# A nanobody against the LytTR domain of BtsR

The nanobody covered a surface of helices, loops and a strand edge on the HTH LytTR-type domain of BtsR, a transcriptional regulatory protein from Salmonella typhi. Much of this surface was hydrophobic, with charged side chains nearby.

Target sequence: IPCTGHSRIYLLQMDDVAFVSSRMSGVYVTSSEGKEGFTELTLRTLESRTPLLRCHRQFLVNMAHLQEIRLEDNGQAELILRNGLTVPVSRRYLKSLKEAIGL

Starting nanobody: EVQLVESGGGVVQPGGSLRLSCAASGFTIENRIMYWYRQAAGIERELIAYITDNDIAYYVDSVKGRFTISRDNSENTMYLQMNSLRAEDTGLYYCARIAFKPTSRPGRLRLGFHWGQGTLVTVSS

This is the structural model for those sequences.
Amino acid sequence: IPCTGHSRIYLLQMDDVAFVSSRMSGVYVTSSEGKEGFTELTLRTLESRTPLLRCHRQFLVNMAHLQEIRLEDNGQAELILRNGLTVPVSRRYLKSLKEAIGL
Amino acid sequence: EVQLVESGGGVVQPGGSLRLSCAASGFTIENRIMYWYRQAAGIERELIAYITDNDIAYYVDSVKGRFTISRDNSENTMYLQMNSLRAEDTGLYYCARIAFKPTSRPGRLRLGFHWGQGTLVTVSS
């Protein structure tokens, strides 16, 4: 995934990607080490071109880094990654995620 | 009963090719994330590839460009095409699906897998 940091463009390998988030300022790729990089790609493009899974309107997750899932009573959930970071799963995406992971 | 049965392993020379199959029963593989792992003697099982519910493949760097994961939903079977095989590819190859395990905390499930029996791939000169 192409990312931008101080005066450089670099390619972040999929193994190093933990999740991708969309914010008002743009789309950011968070590495397994917790570092962030800006990308000009959209969540829609990344979802269609990479093995990242959509779990929230604003998040894609790398299932290679998944450690646990916490199911909440309100029909939402959190994915807990091996690096300790968490990624929300919204109600709209939880059903399809459960099918993909066999819940 | 959930079963995964790997086949297609064998002995091959370096540079050769093999196609592994993973026949699933007791569940359907369509729209499901499915995995290939391998285990060399003396080390833990290592992830090598998975295919997403949208049929997009992930590969670890050591196999990228040489291995191709795919599936045939009508036969409920996943495949791993292995090209340009090397001696370090020798090992027992497993297909897997996620099988979450309960934790001591309510509502919290830990990642686990349901494994097949494995198929042996030997790459030797």
């Amino acid at each position: 995934i192409p990312c931008t940091g101080h005066s450089r463009i670099y390619l972040l390998q999929m193994d190093d990607v933990a999740f991708v988030s969309s914010r008002m300022s743009g789309v950011y790729v968070t590495s397994s080490e917790g570092k962030e990089g800006f990308t000009e790609l959209t969540l829609r493009t990344l979802e269609s071109r990479t093995p990242l899974l959509r779990c929230h309107r604003q998040f894609l997750v790398n299932m290679a880094h998944l450690q646990e899932i916490r199911l909440e009573d309100n029909g939402q959930a959190e994915l807990i990654l091996r690096n300790g970071l968490t990624v929300p799963v919204s109600r709209r995406y939880l059903k399809s995620l459960k099918e993909a992971i066999g819940l | 009963e959930v079963q995964l049965v790997e086949s297609g392993g064998g002995v091959v020379q370096p540079g050769g090719s093999l196609r592994l199959s993973c026949a699933a029963s007791g569940f359907t593989i369509e729209n499901r994330i499915m995995y290939w792992y391998r285990q060399a003697a003396g080390i833990e099982r290592e992830l090598i590839a998975y295919i997403t519910d949208n049929d997009i493949a992930y590969y670890v760097d050591s196999v990228k460009g040489r291995f191709t994961i795919s599936r045939d939903n009508s036969e409920n079977t996943m495949y791993l095409q292995m090209n340009s095989l090397r001696a370090e590819d020798t090992g027992l190859y497993y297909c897997a699906r996620i099988a979450f395990k309960p934790t001591s905390r309510p509502g919290r499930l830990r990642l686990g897998f349901h494994w097949g029996q494995g198929t042996l791939v030997t790459v030797s000169s």

CDR1 lay against target L53, M63 and A100, and CDR2 covered the area around target P51 and N62. CDR3 formed backbone hydrogen bonds with target Q67, I69 and L71, and set its own F100 among target L66, I69, I101 and L103. All structures and binding outcomes here were computed, not measured in experiments. Each design added mutations to the best design so far.

## The CDR loops and the target strand

Design 1 combined R32K, Y50L and L109V and was expected to be a far weaker binder than the start. Binder R32 had hydrogen-bonded to the backbone of target E99, binder Y50 had bonded to target N62, and binder L109 had rested against target I69 and L103. Losing the tyrosine hydroxyl and shortening the leucine may have hurt, but no reliable pose emerged and no single mutation could be blamed.

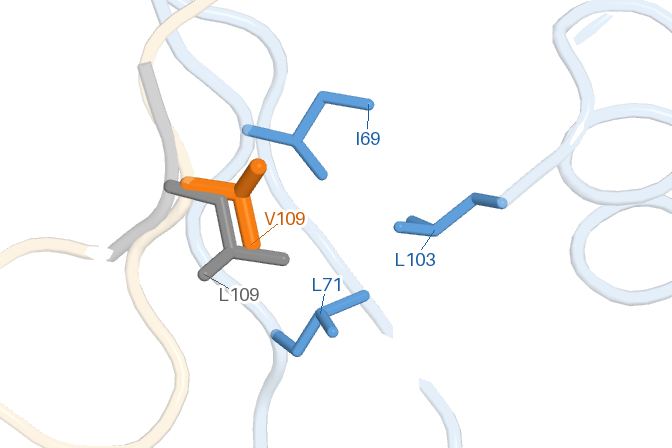
L109V, with the old side chain in gray, the new one in orange and target I69, L71 and L103 in blue. Here and below, any dashes link polar atoms that lie close in one sampled model; the discussion ignores those that don't recur across predictions.

Design 2, L111R, was expected to bind about as well as the start. Arginine kept the leucine's contacts with target L66 and Q67 and added a hydrogen bond to the L66 backbone, while binder I33 and T52 lost touch with target L53. The mutation was not kept.

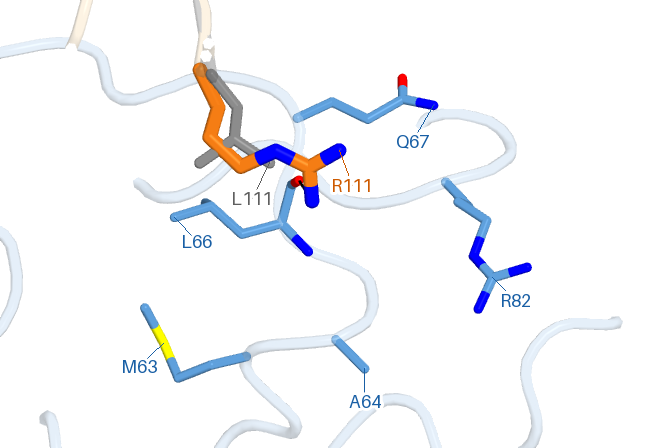
L111R beside target A64, L66 and Q67.

With R32M, Y35W and D53N, design 3 was expected to be a stronger binder and became the best design so far. Tryptophan lay against target M63 and A64, where tyrosine had only grazed M63. Methionine gave up the bond to target E99, asparagine stayed against target A100, and binder R97 gained a hydrogen bond to the backbone of target G102. The larger ring may have covered the hydrophobic patch better, though its effect was not isolated.

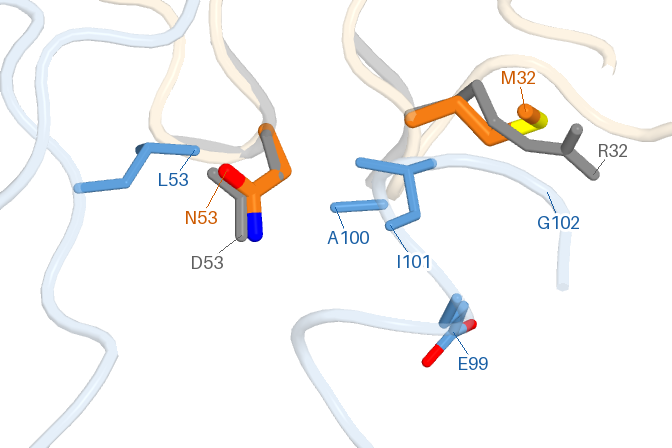
R32M and D53N near target L53, E99, A100 and G102.

R110S, in design 4, left expected binding about level with design 3 and was not kept. Serine still touched target E68 but could not form the arginine's salt bridge, which suggested that this charge pair was dispensable.

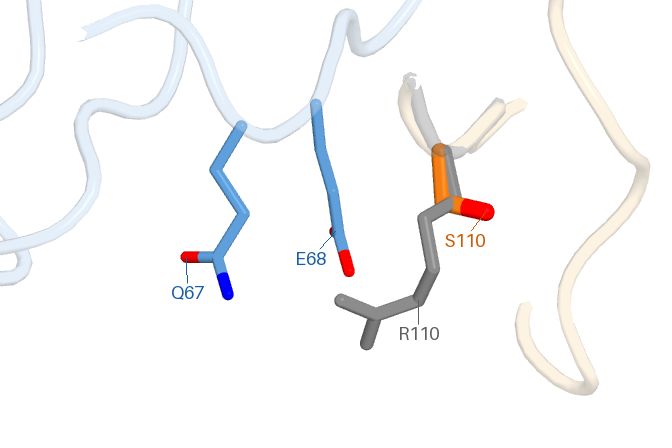
R110S beside target Q67 and E68.

Design 5 carried Y50V, R108F and L109N and was expected to be a slightly weaker binder. The pose shifted. Valine lost the tyrosine's contacts with target P51 and N62, and phenylalanine met target E72 in place of E68 and R70. Asparagine left the hydrophobic target residues I69 and L103, plausibly poor partners for an amide, and hydrogen-bonded to target L71 and D73.

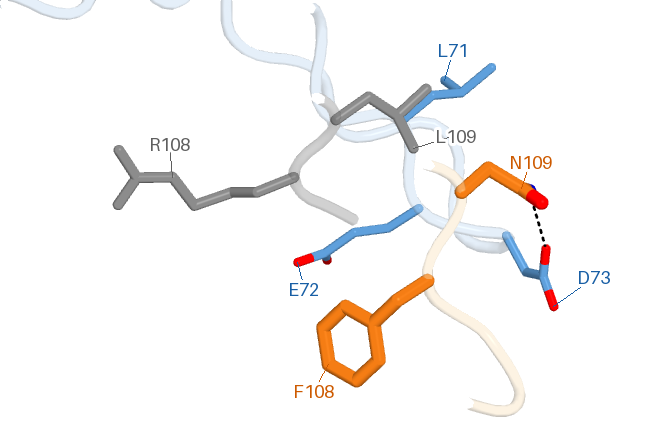
L109N and R108F near target L71, E72 and D73, with the old binder laid onto the new pose.

Design 6 introduced N31Q in CDR1, and a slightly weaker binder was expected. Both amides only brushed target E99 and A100, so local contacts explained little. Farther away, binder R97 lost its bond to target G102, and binder R108 lost its salt bridge to target E68.

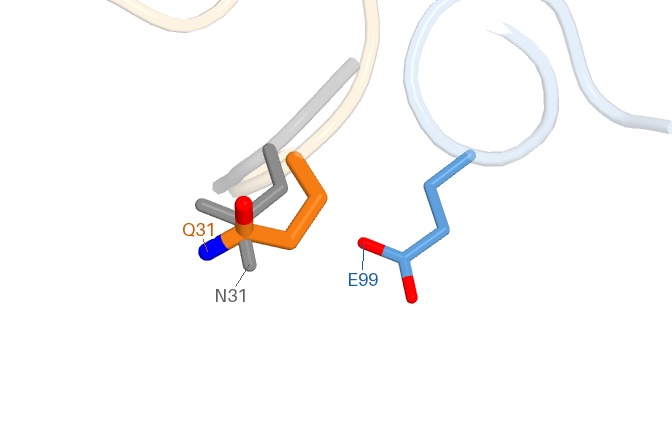
N31Q beside target E99.

M32R, W35Y and R108Y made up design 7, which was expected to bind much like design 3 and did not replace it. Arginine hardly reached the target, and binder Y35 lost the tryptophan's close fit against target M63 and A64. Binder Y108 traded the salt bridge to target E68 for a hydrogen bond to target R70 and contact with I80. Gains and losses may have cancelled.

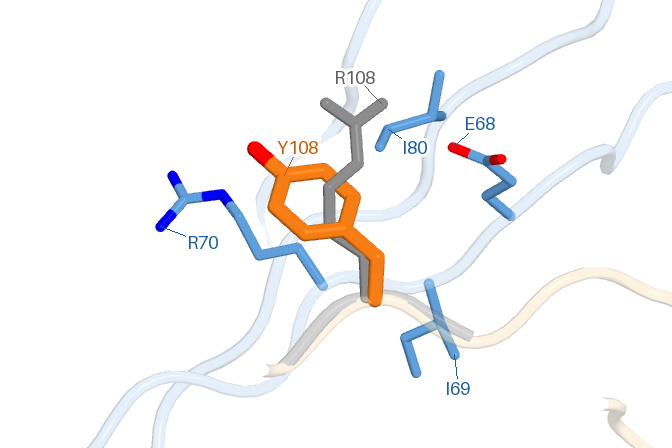
R108Y beside target E68, R70 and I80.

## Around target L66 and I101

Design 8, L111K, was expected to be a stronger binder than design 3, and the mutation was carried forward. Lysine preserved the contacts with target L66 and Q67 and added a hydrogen bond to the L66 backbone, as suits a long carbon chain with a polar tip. Arginine had made the same contacts in design 2 without a gain, however, so that bond alone did not explain the result.

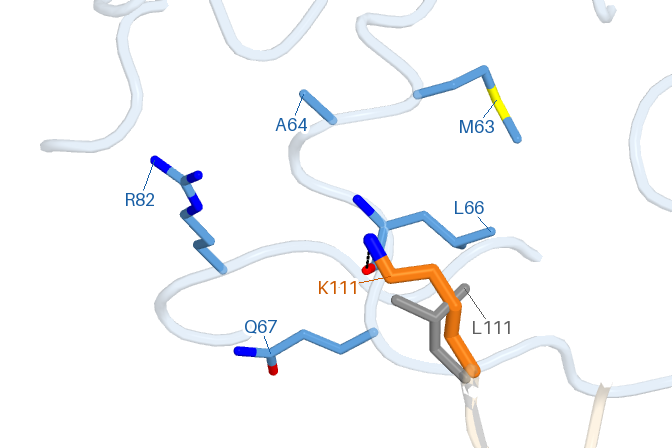
L111K beside target A64, L66 and Q67.

Adding I98M gave design 9, which was expected to be a stronger binder and became the best design so far. Isoleucine had reached only target I101, whereas methionine also met target M63 and L66. Its longer, unbranched chain probably fitted this hydrophobic patch more closely. Binder L109 also gained contact with target L103.

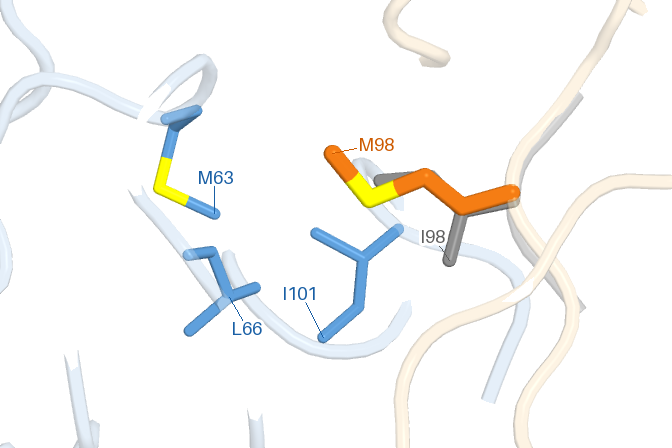
I98M among target M63, L66 and I101.

For design 10, with M32R, A57T and M98I, the expectation was a weaker binder. Arginine, like methionine, only skimmed the target, and threonine lost the alanine's faint contact with target P51. Isoleucine again touched only target I101. Since this undid the mutation of design 9, it was the likeliest cause.

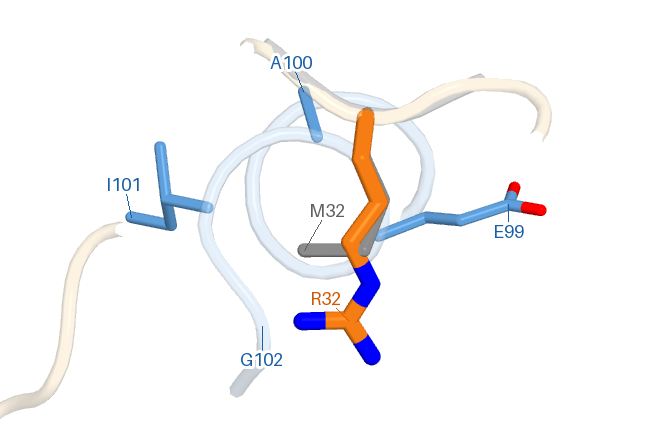
M32R near target E99, A100, I101 and G102.

Design 11, R97H, was expected to be neither stronger nor weaker than design 9. Histidine made no lasting target contact, so the arginine's bond to the backbone of target G102 disappeared. A new backbone bond between binder N31 and target A100 may have compensated.

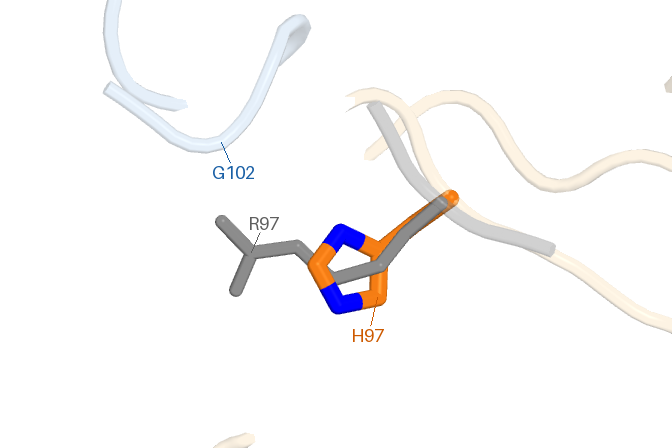
R97H beside target G102.

K111R in design 12 also left expected binding essentially unchanged. Arginine retained the hydrogen bonds to the backbone of target L66 and Q67, although it no longer lay against L66. In this background, either basic residue seemed to serve.

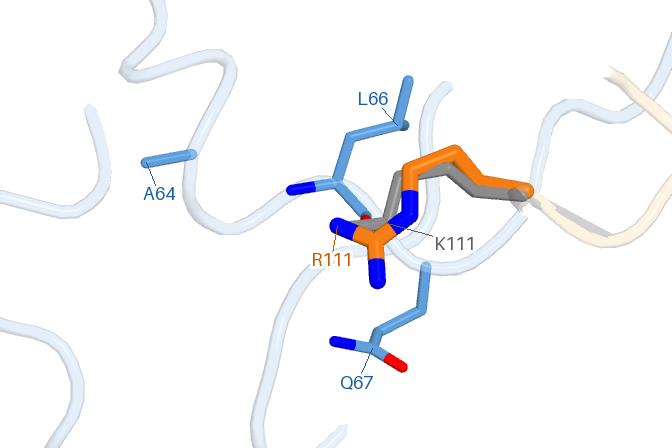
K111R beside target A64, L66 and Q67.

Design 13 carried M98S and was expected to bind about as well as design 9, which remained the best design so far. Serine gave up the methionine's hydrophobic contacts but hydrogen-bonded to the backbone of target I101. The position may therefore reward either broad packing or a backbone bond, neither of which isoleucine supplied.

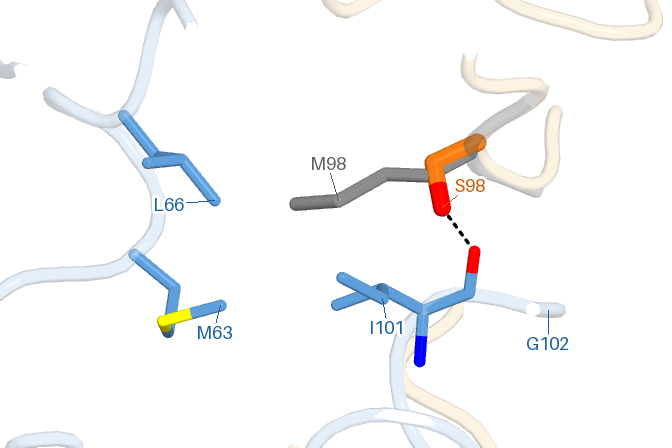
M98S among target M63, L66, I101 and G102.

## Around target R70 and A100

With R108N, design 14 was expected to be a comparable binder and was not kept. Arginine had formed a salt bridge with target E68 while sitting near the positive charge of target R70. Neutral asparagine hydrogen-bonded to both, so it probably shed attraction and repulsion together.

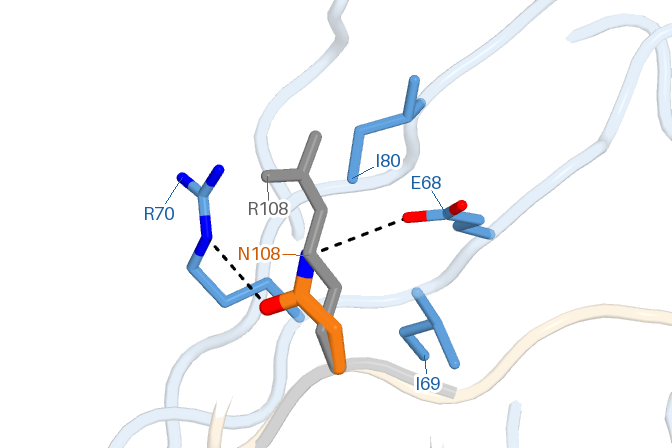
R108N beside target E68, R70 and I80.

Design 15, M32Q, was expected to be a slightly weaker binder. Both side chains made only glancing contact around target E99 and A100, leaving the cause unclear. Elsewhere, binder N31 lost a hydrogen bond to target E99, and binder M98 lost contact with target L66.

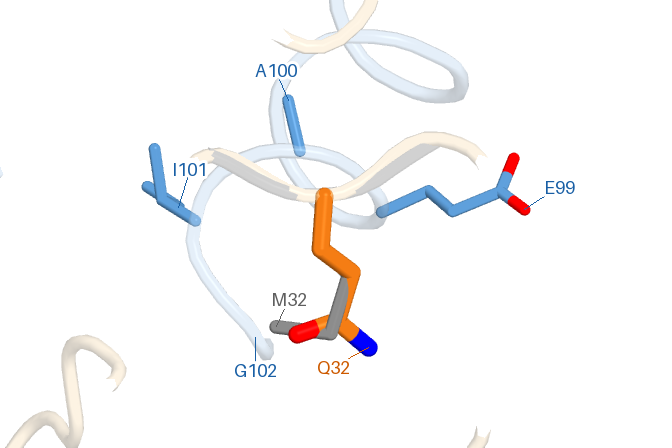
M32Q near target E99, A100, I101 and G102.

R108Y alone, in design 16, brought no appreciable change in expected binding and was not kept. The ring lay against target R70 and I80, which may have made up for the lost salt bridge to target E68.

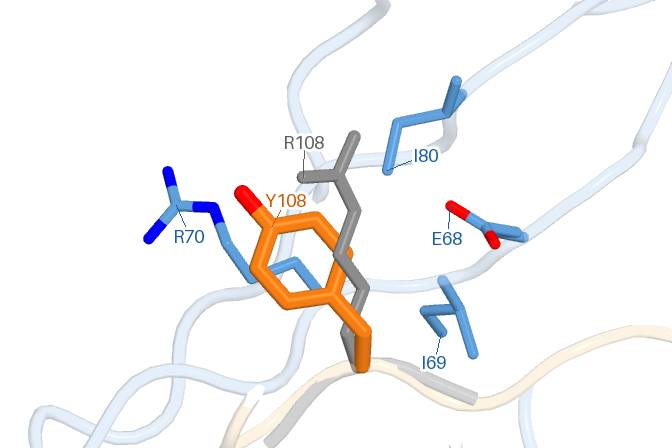
R108Y beside target E68, R70 and I80.

Design 17 combined I33W, W35L and L109I and was expected to be a weaker binder than design 9. Binder W33 lacked the isoleucine's contact with target L53, and binder L35 no longer reached target A64. Binder I109 kept the leucine's contacts with target I69 and L103. This pointed toward a poorer CDR1 fit, although the mutations were not tested separately.

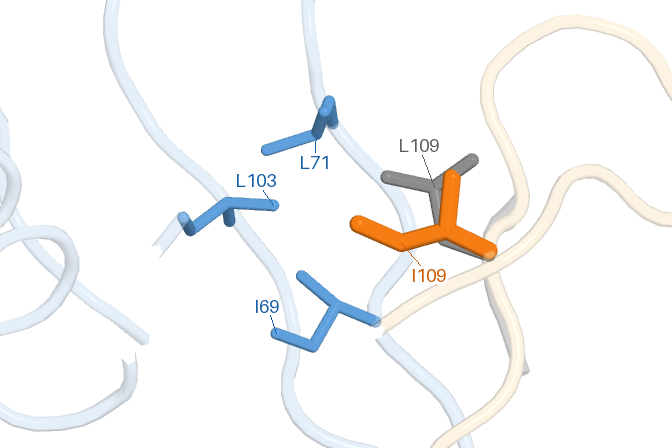
L109I beside target I69, L71 and L103.

## The whole interface

Design 9 was the best overall and was expected to be a far stronger binder than the start. It carried R32M, Y35W, D53N, I98M and L111K, and its interface was predicted with confidence.

Final nanobody: EVQLVESGGGVVQPGGSLRLSCAASGFTIENMIMWWYRQAAGIERELIAYITNNDIAYYVDSVKGRFTISRDNSENTMYLQMNSLRAEDTGLYYCARMAFKPTSRPGRLRKGFHWGQGTLVTVSS

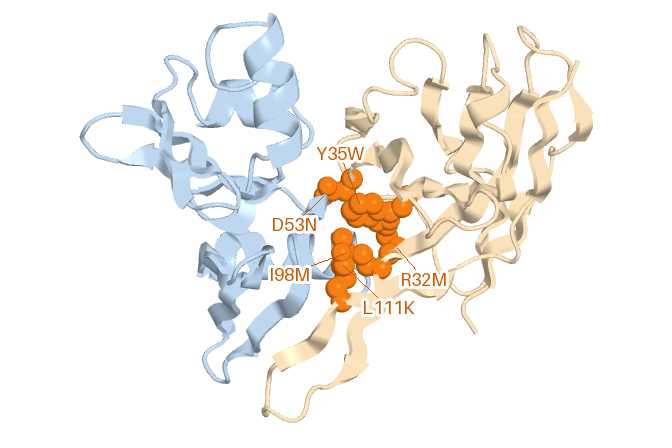
The final complex, with the target in pale blue, the binder in pale orange and the side chains that differ from the start as orange spheres.

The predictions favored a CDR3 that paired its backbone with target Q67, I69 and L71 and placed hydrophobic side chains, binder F100 and L109, against target I69 and L103. At binder position 98, methionine outperformed isoleucine, and serine did about as well as methionine. Lysine was favored at binder 111, with arginine comparable in the final background. The arginines at binder 97, 108 and 110 could each be replaced with little predicted effect.

In the other loops, the favored arrangement set binder I33 against target L53, M63 and A100, the large ring of binder W35 against target A64, and binder Y50 against target P51 and N62. Support for these came only from contacts and combined mutations. The predictions argued against combinations that put a smaller aliphatic residue at binder 50 and a shorter or polar one at 109, or that enlarged binder 33 while shrinking 35. More mildly, they disfavored glutamine at binder 31 or 32.